# Tuning a minibinder for a Ribonuclease 3 domain

The target is the DRBM domain of Ribonuclease 3 from Anaplasma marginale.

Target sequence: DPKTALQEWVQGRGWAMPLYKLVSKSGPEHKPVFAVEVSIQEHGNVLGTGSSKKLAEQEAAKLMLKKITE

Starting binder: SNKKEERAKELLEKMKKMSDEEVREAIKKLSPEEIINIITGLYEIAGKLEVSEEIDRLLNELLKAYNEGDMKKARKILFKASKAIAEEMEKQQ

Folding the sequences together gives this model.
């Protein structure tokens, strides 16, 4: 689970915990698009999207983890 | 908070006041950090509007280009998306 992986990664480094914020829900009723921002104090933010809030959060966590580990 | 929405609105106001060339130059000066903040603000604005499927598609393509690190493509799509959103806002008054 990318949210768990991100949390463990930042905890191991003493960074602030990731914060998730729903930015928008848009698109047609049968194909909604959720946009979620994940931010880590002093380490930036990324935006993930998905067909549900959970999927958007997972995508945001995956993108953040890729960013901070590369 | 609404600060990223406010930053996006500043770009949308420039679309209204400045030539396309001037806006493209302003976008060239944006850092990657500034670009993701504006993208987030545009998503906030689009979520409050009943935007077309084309605007939703442009925002998704913009975010994809940004996340892939293709900043030239992201800047080009940012211009297109911002122009489309500015026009939609004007129509919805």
């Amino acid at each position: 689970d990318p949210k768990t992986a991100l949390q463990e990664w930042v905890q191991g480094r003493g960074w602030a915990m990731p914060l998730y914020k729903l930015v928008s829900k848009s698109g047609p009723e049968h194909k909604p698009v959720f946009a979620v921002e994940v931010s880590i104090q002093e380490h930036g933010n990324v935006l993930g999207t998905g067909s549900s809030k959970k999927l958007a959060e997972q995508e945001a966590a995956k993108l953040m983890l890729k960013k901070i580990t590369e | 908070s609404n600060k990223k929405e406010e930053r996006a609105k500043e770009l949308l106001e420039k679309m209204k006041k400045m030539s396309d060339e001037e806006v493209r130059e302003a976008i060239k000066k944006l850092s990657p950090e500034e670009i993701i903040n504006i993208i987030t603000g545009l998503y906030e604005i689009a979520g409050k509007l009943e935007v077309s499927e084309e605007i939703d598609r442009l925002l998704n393509e913009l975010l994809k280009a940004y996340n892939e690190g293709d900043m030239k493509k992201a800047r080009k799509i940012l211009f297109k998306a911002s122009k489309a959103i500015a026009e939609e806002m004007e129509k919805q008054q």

All structures and binding effects here are computed predictions, untested by experiment.

## 1. T40->I

T40, on the binder's helix 3, rests against target V23. Isoleucine brings a predicted gain and becomes the baseline. I40 keeps V23 and also reaches target E37 and L47, suggesting that a larger, nonpolar side chain covers these strands better.

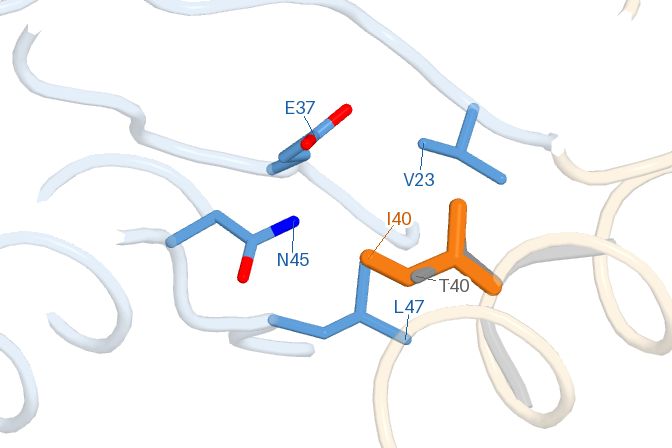
T40->I beside target V23, E37, N45 and L47, with the old side chain gray, the new one orange and target residues blue. Each close-up shows one of several predicted models, with close polar atoms joined by dashes; a bond that most other predictions lack is treated as absent in the text.

## 2. E33->Q/N67->M

E33 (helix 3) has no steady partner, while N67 (helix 4) touches target L63. The result is a large predicted loss. Q33 hydrogen-bonds to target N45 and M67 adds target V46, so the contacts alone don't explain it.

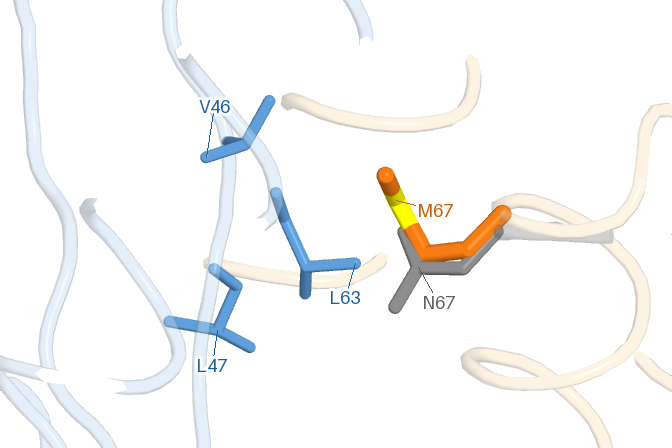
N67->M near target V46, L47 and L63.

## 3. N60->Q/L63->H

On binder helix 4, N60 grazes target T49 and L63 leans on target L47. This candidate shows a predicted loss. Q60 brushes target V33, while H63 contacts target L47 and G48, hydrogen-bonding to the L47 backbone. That bond may not repay putting a polar ring against leucine.

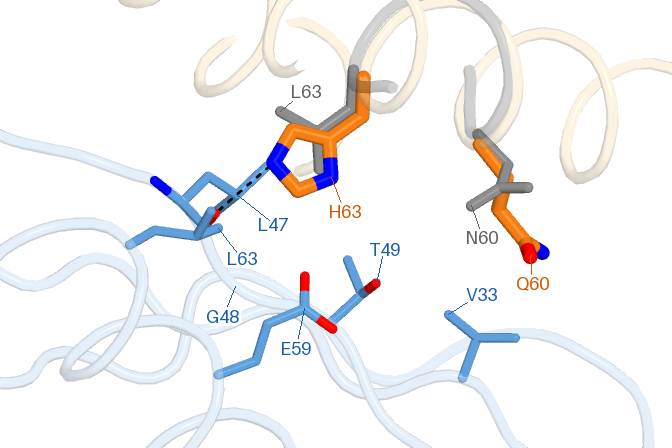
N60->Q/L63->H with target V33, L47, G48 and T49.

## 4. N37->L/Y43->R/E44->I/D56->Y

On helix 3, N37 hydrogen-bonds to target N45, Y43 covers target A35, L47 and T49, and E44 salt-bridges target K21 while touching V23. D56 (helix 4) skims target S26 and G27.

A large predicted loss follows. R43 bonds to target S24 and Y56 meets target S26, but the N45 bond, K21 bridge and T49 packing disappear, and I44 hardly reaches V23. Any of these could contribute.

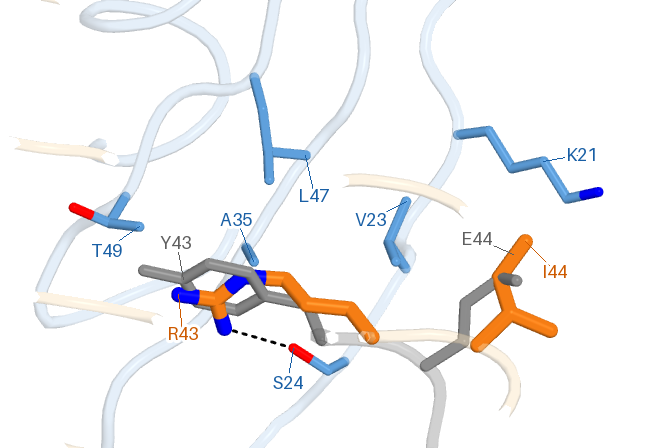
Y43->R/E44->I among target K21, V23, S24, A35, L47 and T49.

## 5. K4->N

K4, on helix 1, forms a salt bridge with target E37. This single substitution causes a large predicted loss. Short, neutral asparagine scarcely reaches E37, so the charge pair probably matters.

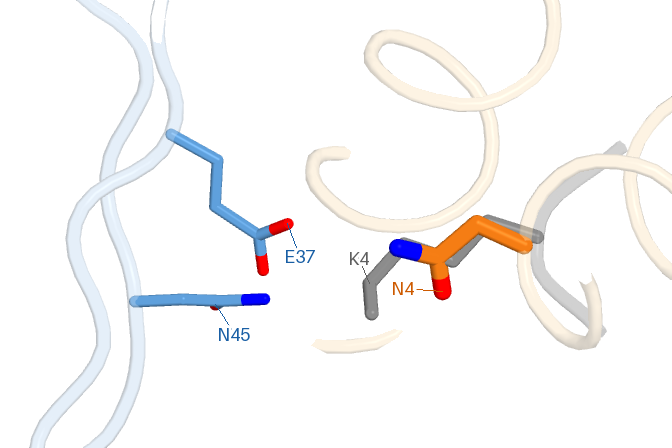
K4->N beside target E37 and N45.

## 6. E33->D/I40->M

E33 lacks a lasting contact, whereas I40 sits against target V23, E37 and L47. The predicted loss is large. D33 stays unengaged, M40 leaves V23 for target N45 and V46, and binder E44 loses its salt bridge. Branched isoleucine may fit better than flexible methionine, though the substitutions aren't separated.

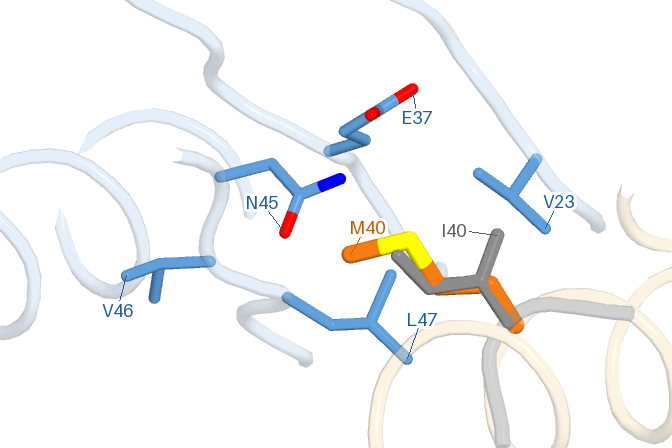
I40->M with target V23, E37, N45, V46 and L47.

## 7. E44->G/N67->W

E44 engages target K21 and V23, and N67 meets target L63. Changing both yields a large predicted loss. W67 adds target V46, but G44 gives up the bridge and most contact with V23. Glycine may also loosen the helix.

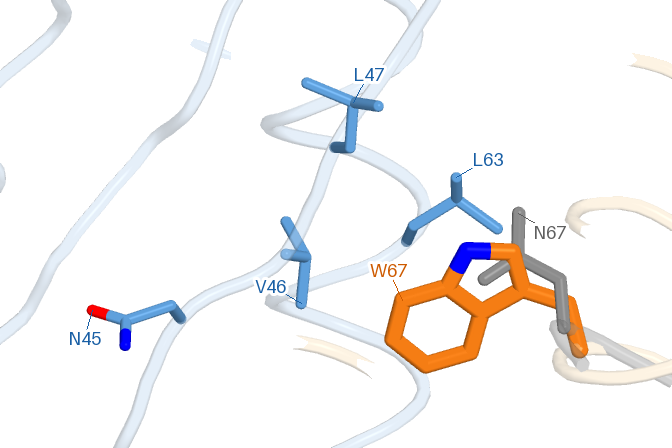
N67->W near target V46 and L63.

## 8. D56->A/N60->A

These helix 4 residues only brush the target, D56 at S26 and G27, and N60 at T49. The pair delivers a predicted gain and joins the baseline. Neither alanine holds a steady contact, but binder Y43 gains a backbone hydrogen bond with target S24. Trimming marginal polar groups may let the surfaces settle together.

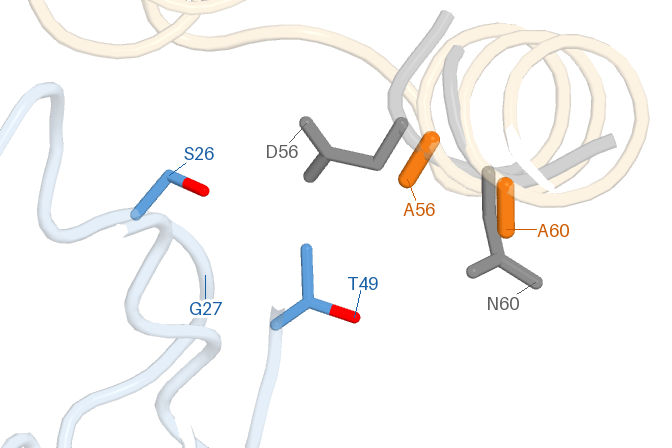
D56->A/N60->A with target S26, G27 and T49.

## 9. E44->D

E44 pairs with target K21 and lies against target V23. Shortening it by one carbon produces a predicted loss. D44 keeps the charge but forms no bridge and only grazes target V23 and S24, which points to insufficient reach.

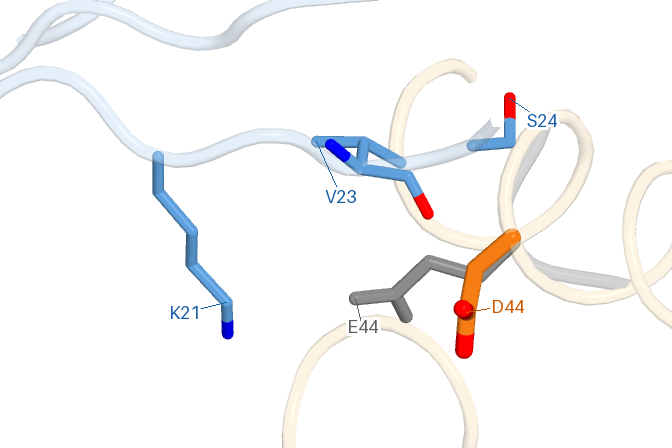
E44->D beside target K21, V23 and S24.

## 10. K4->M/I36->Y/Y43->K/A46->V

K4 bridges to target E37, and Y43 engages target S24, A35, L47 and T49. On helix 3, I36 skims target N45 and L47, and A46 skims target S26.

This candidate suffers a large predicted loss, and its position on the target cannot be modeled reliably. Removing both the salt bridge and the aromatic ring is a plausible cause.

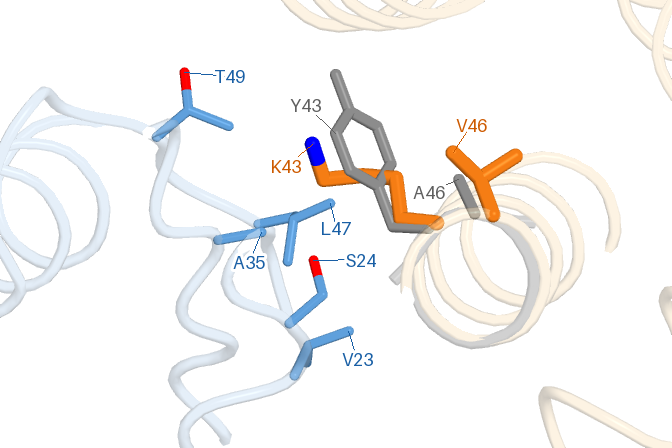
Y43->K/A46->V laid onto the baseline's pose, near target S24, A35, L47 and T49.

## 11. L63->E/N67->Q

Binder L63 contacts target L47, and binder N67 contacts the target's own L63. Together the substitutions give a large predicted loss. Q67 keeps its partner, while E63 abandons L47 to hydrogen-bond with target T49. Lost hydrophobic packing is the likelier explanation.

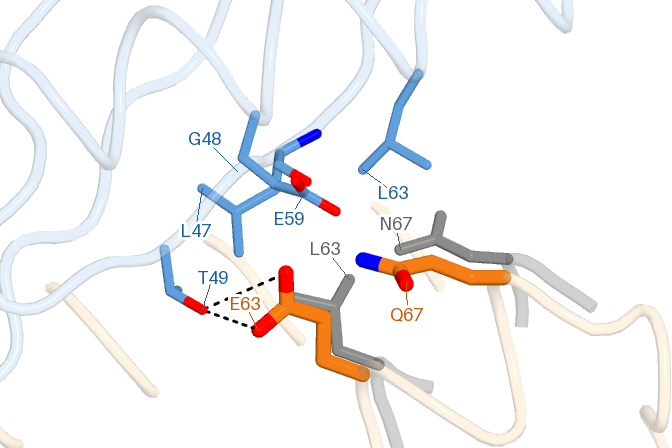
L63->E/N67->Q with target L47, T49 and L63.

## 12. N37->A/E44->Q

N37 bonds to target N45, and E44 to target K21 while resting on V23. The outcome is a large predicted loss. Q44 retains V23, but both polar links vanish, and a new bond from binder E53 to target H30 apparently cannot compensate. Leaving N45 without its partner may be costly.

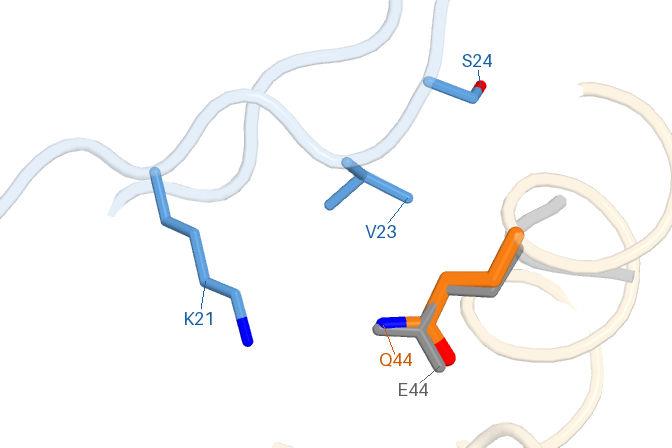
E44->Q near target K21, V23 and S24.

## 13. E44->M

Methionine replaces the glutamate that contacts target K21 and V23. Predicted binding is essentially unchanged, so the baseline keeps E44. M44 lies on V23 without a salt bridge, suggesting that the bridge is dispensable when a long nonpolar chain covers the valine.

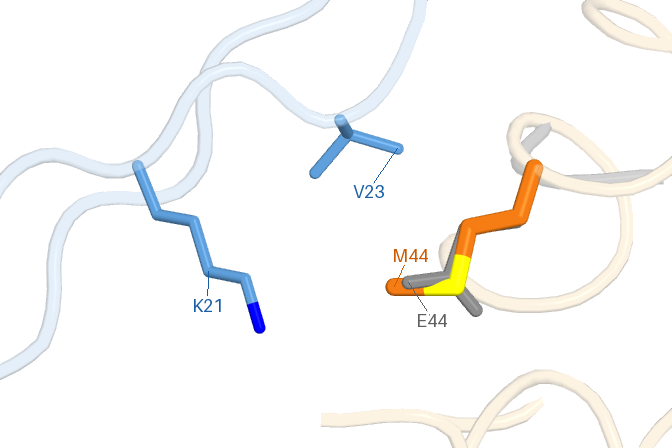
E44->M beside target K21 and V23.

## 14. K4->R/E33->K/I36->Q/E44->M

K4 pairs with target E37, E33 has no steady partner, I36 grazes target N45 and L47, and E44 meets target K21 and V23. The combination earns a predicted gain, and all four substitutions enter the baseline.

R4 preserves the E37 bridge despite lying near the positive K21, and M44 holds V23. K33 hydrogen-bonds to target N45, and Q36 to its backbone. Binder V51 gains target G27, while binder N37 loses its N45 bond and I40 its E37 contact. Since M44 alone was neutral, the new N45 bonds may help, but no candidate isolates them.

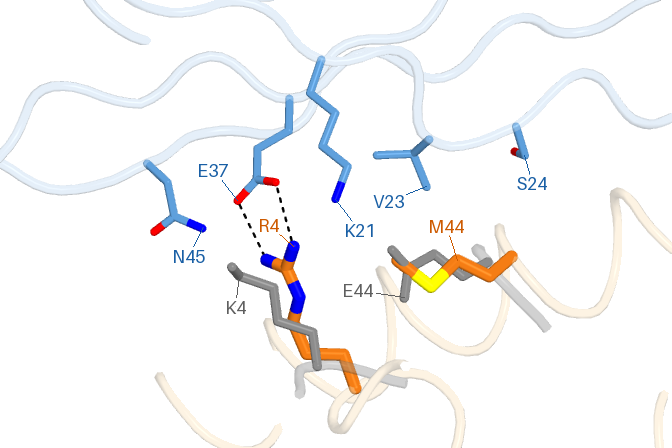
K4->R/E44->M with target K21, V23, E37 and N45.

## 15. N2->L/K33->D/Y43->E/L63->R

N2, in a loop, makes no lasting contact. K33 bonds to target N45, Y43 engages target S24, A35, L47 and T49, and binder L63 also touches L47. A large predicted loss results, with no trustworthy model of the complex. Putting charges at both positions facing L47 may disrupt the hydrophobic center.

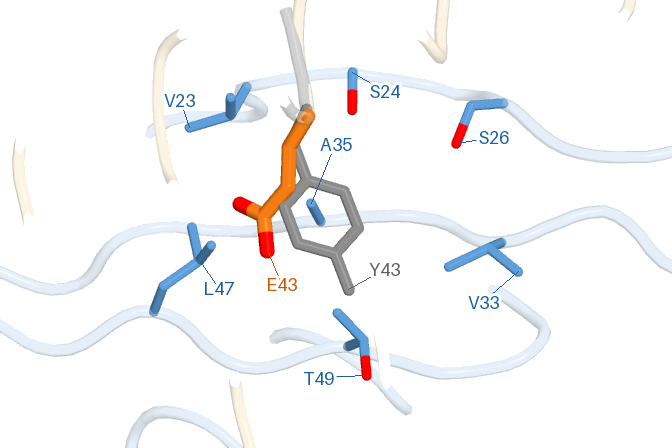
Y43->E overlaid on the baseline's pose, near target A35, L47 and T49.

## 16. R4->Q/A46->Y

R4 salt-bridges target E37, and A46 lightly touches target S26. This pair leads to a large predicted loss. Q4 only hydrogen-bonds to E37, and binder K33 loses its bond to target N45. Added packing, including Y46 against S26, seems a poor trade for the charge pair, echoing K4->N.

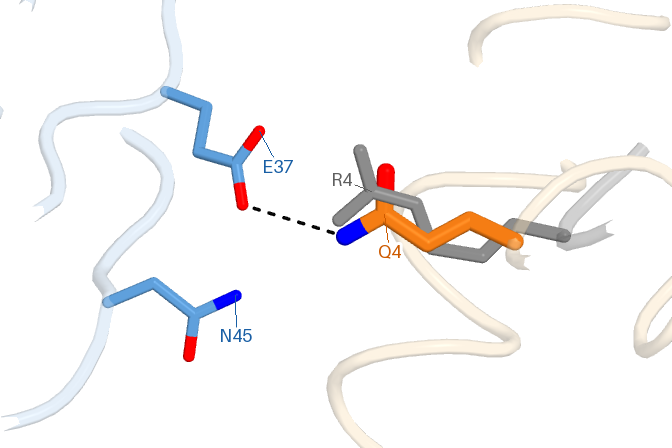
R4->Q beside target E37 and N45.

## What this target wants

The best design is candidate 14, a large predicted gain over the start. It carries K4->R/E33->K/I36->Q/T40->I/E44->M/D56->A/N60->A.

Final binder: SNKREERAKELLEKMKKMSDEEVREAIKKLSPKEIQNIIIGLYMIAGKLEVSEEIARLLAELLKAYNEGDMKKARKILFKASKAIAEEMEKQQ

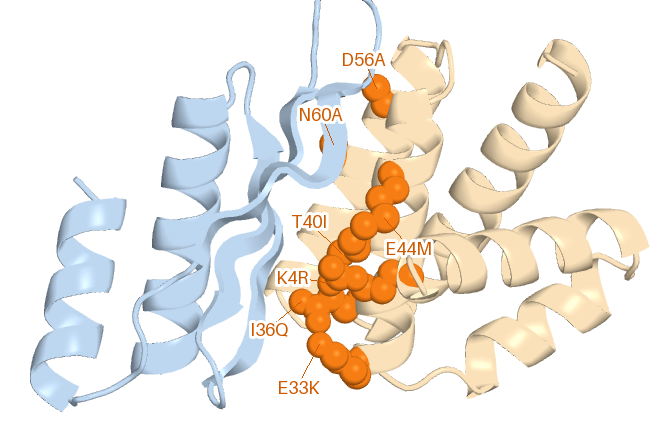
The final complex, with the target pale blue, the binder pale orange and side chains that differ from the start as orange spheres.

The predictions favor hydrophobic cover for the target's strands: isoleucine at binder position 40 over V23 and L47, tyrosine at 43 across A35, L47 and T49, and leucine at 63 against L47. Position 44 appears to need enough length to reach target V23, with glutamate and methionine serving about equally.

Around that center, they favor a long, positive side chain at 4 for target E37, and hydrogen-bonding partners for target N45, here K33 and Q36. Alanines at 56 and 60 work well together. At the edges, binder V51 and E53 meet the target loop at G27, P28 and H30, and N67 touches target L63.

The changes to avoid, by these predictions, are neutralizing position 4 and shortening 44. Charges at 43, polar residues at 63 and larger residues at 67 also fare poorly, though each appears only alongside other substitutions. Extra contacts seldom make up for disturbing the central ones.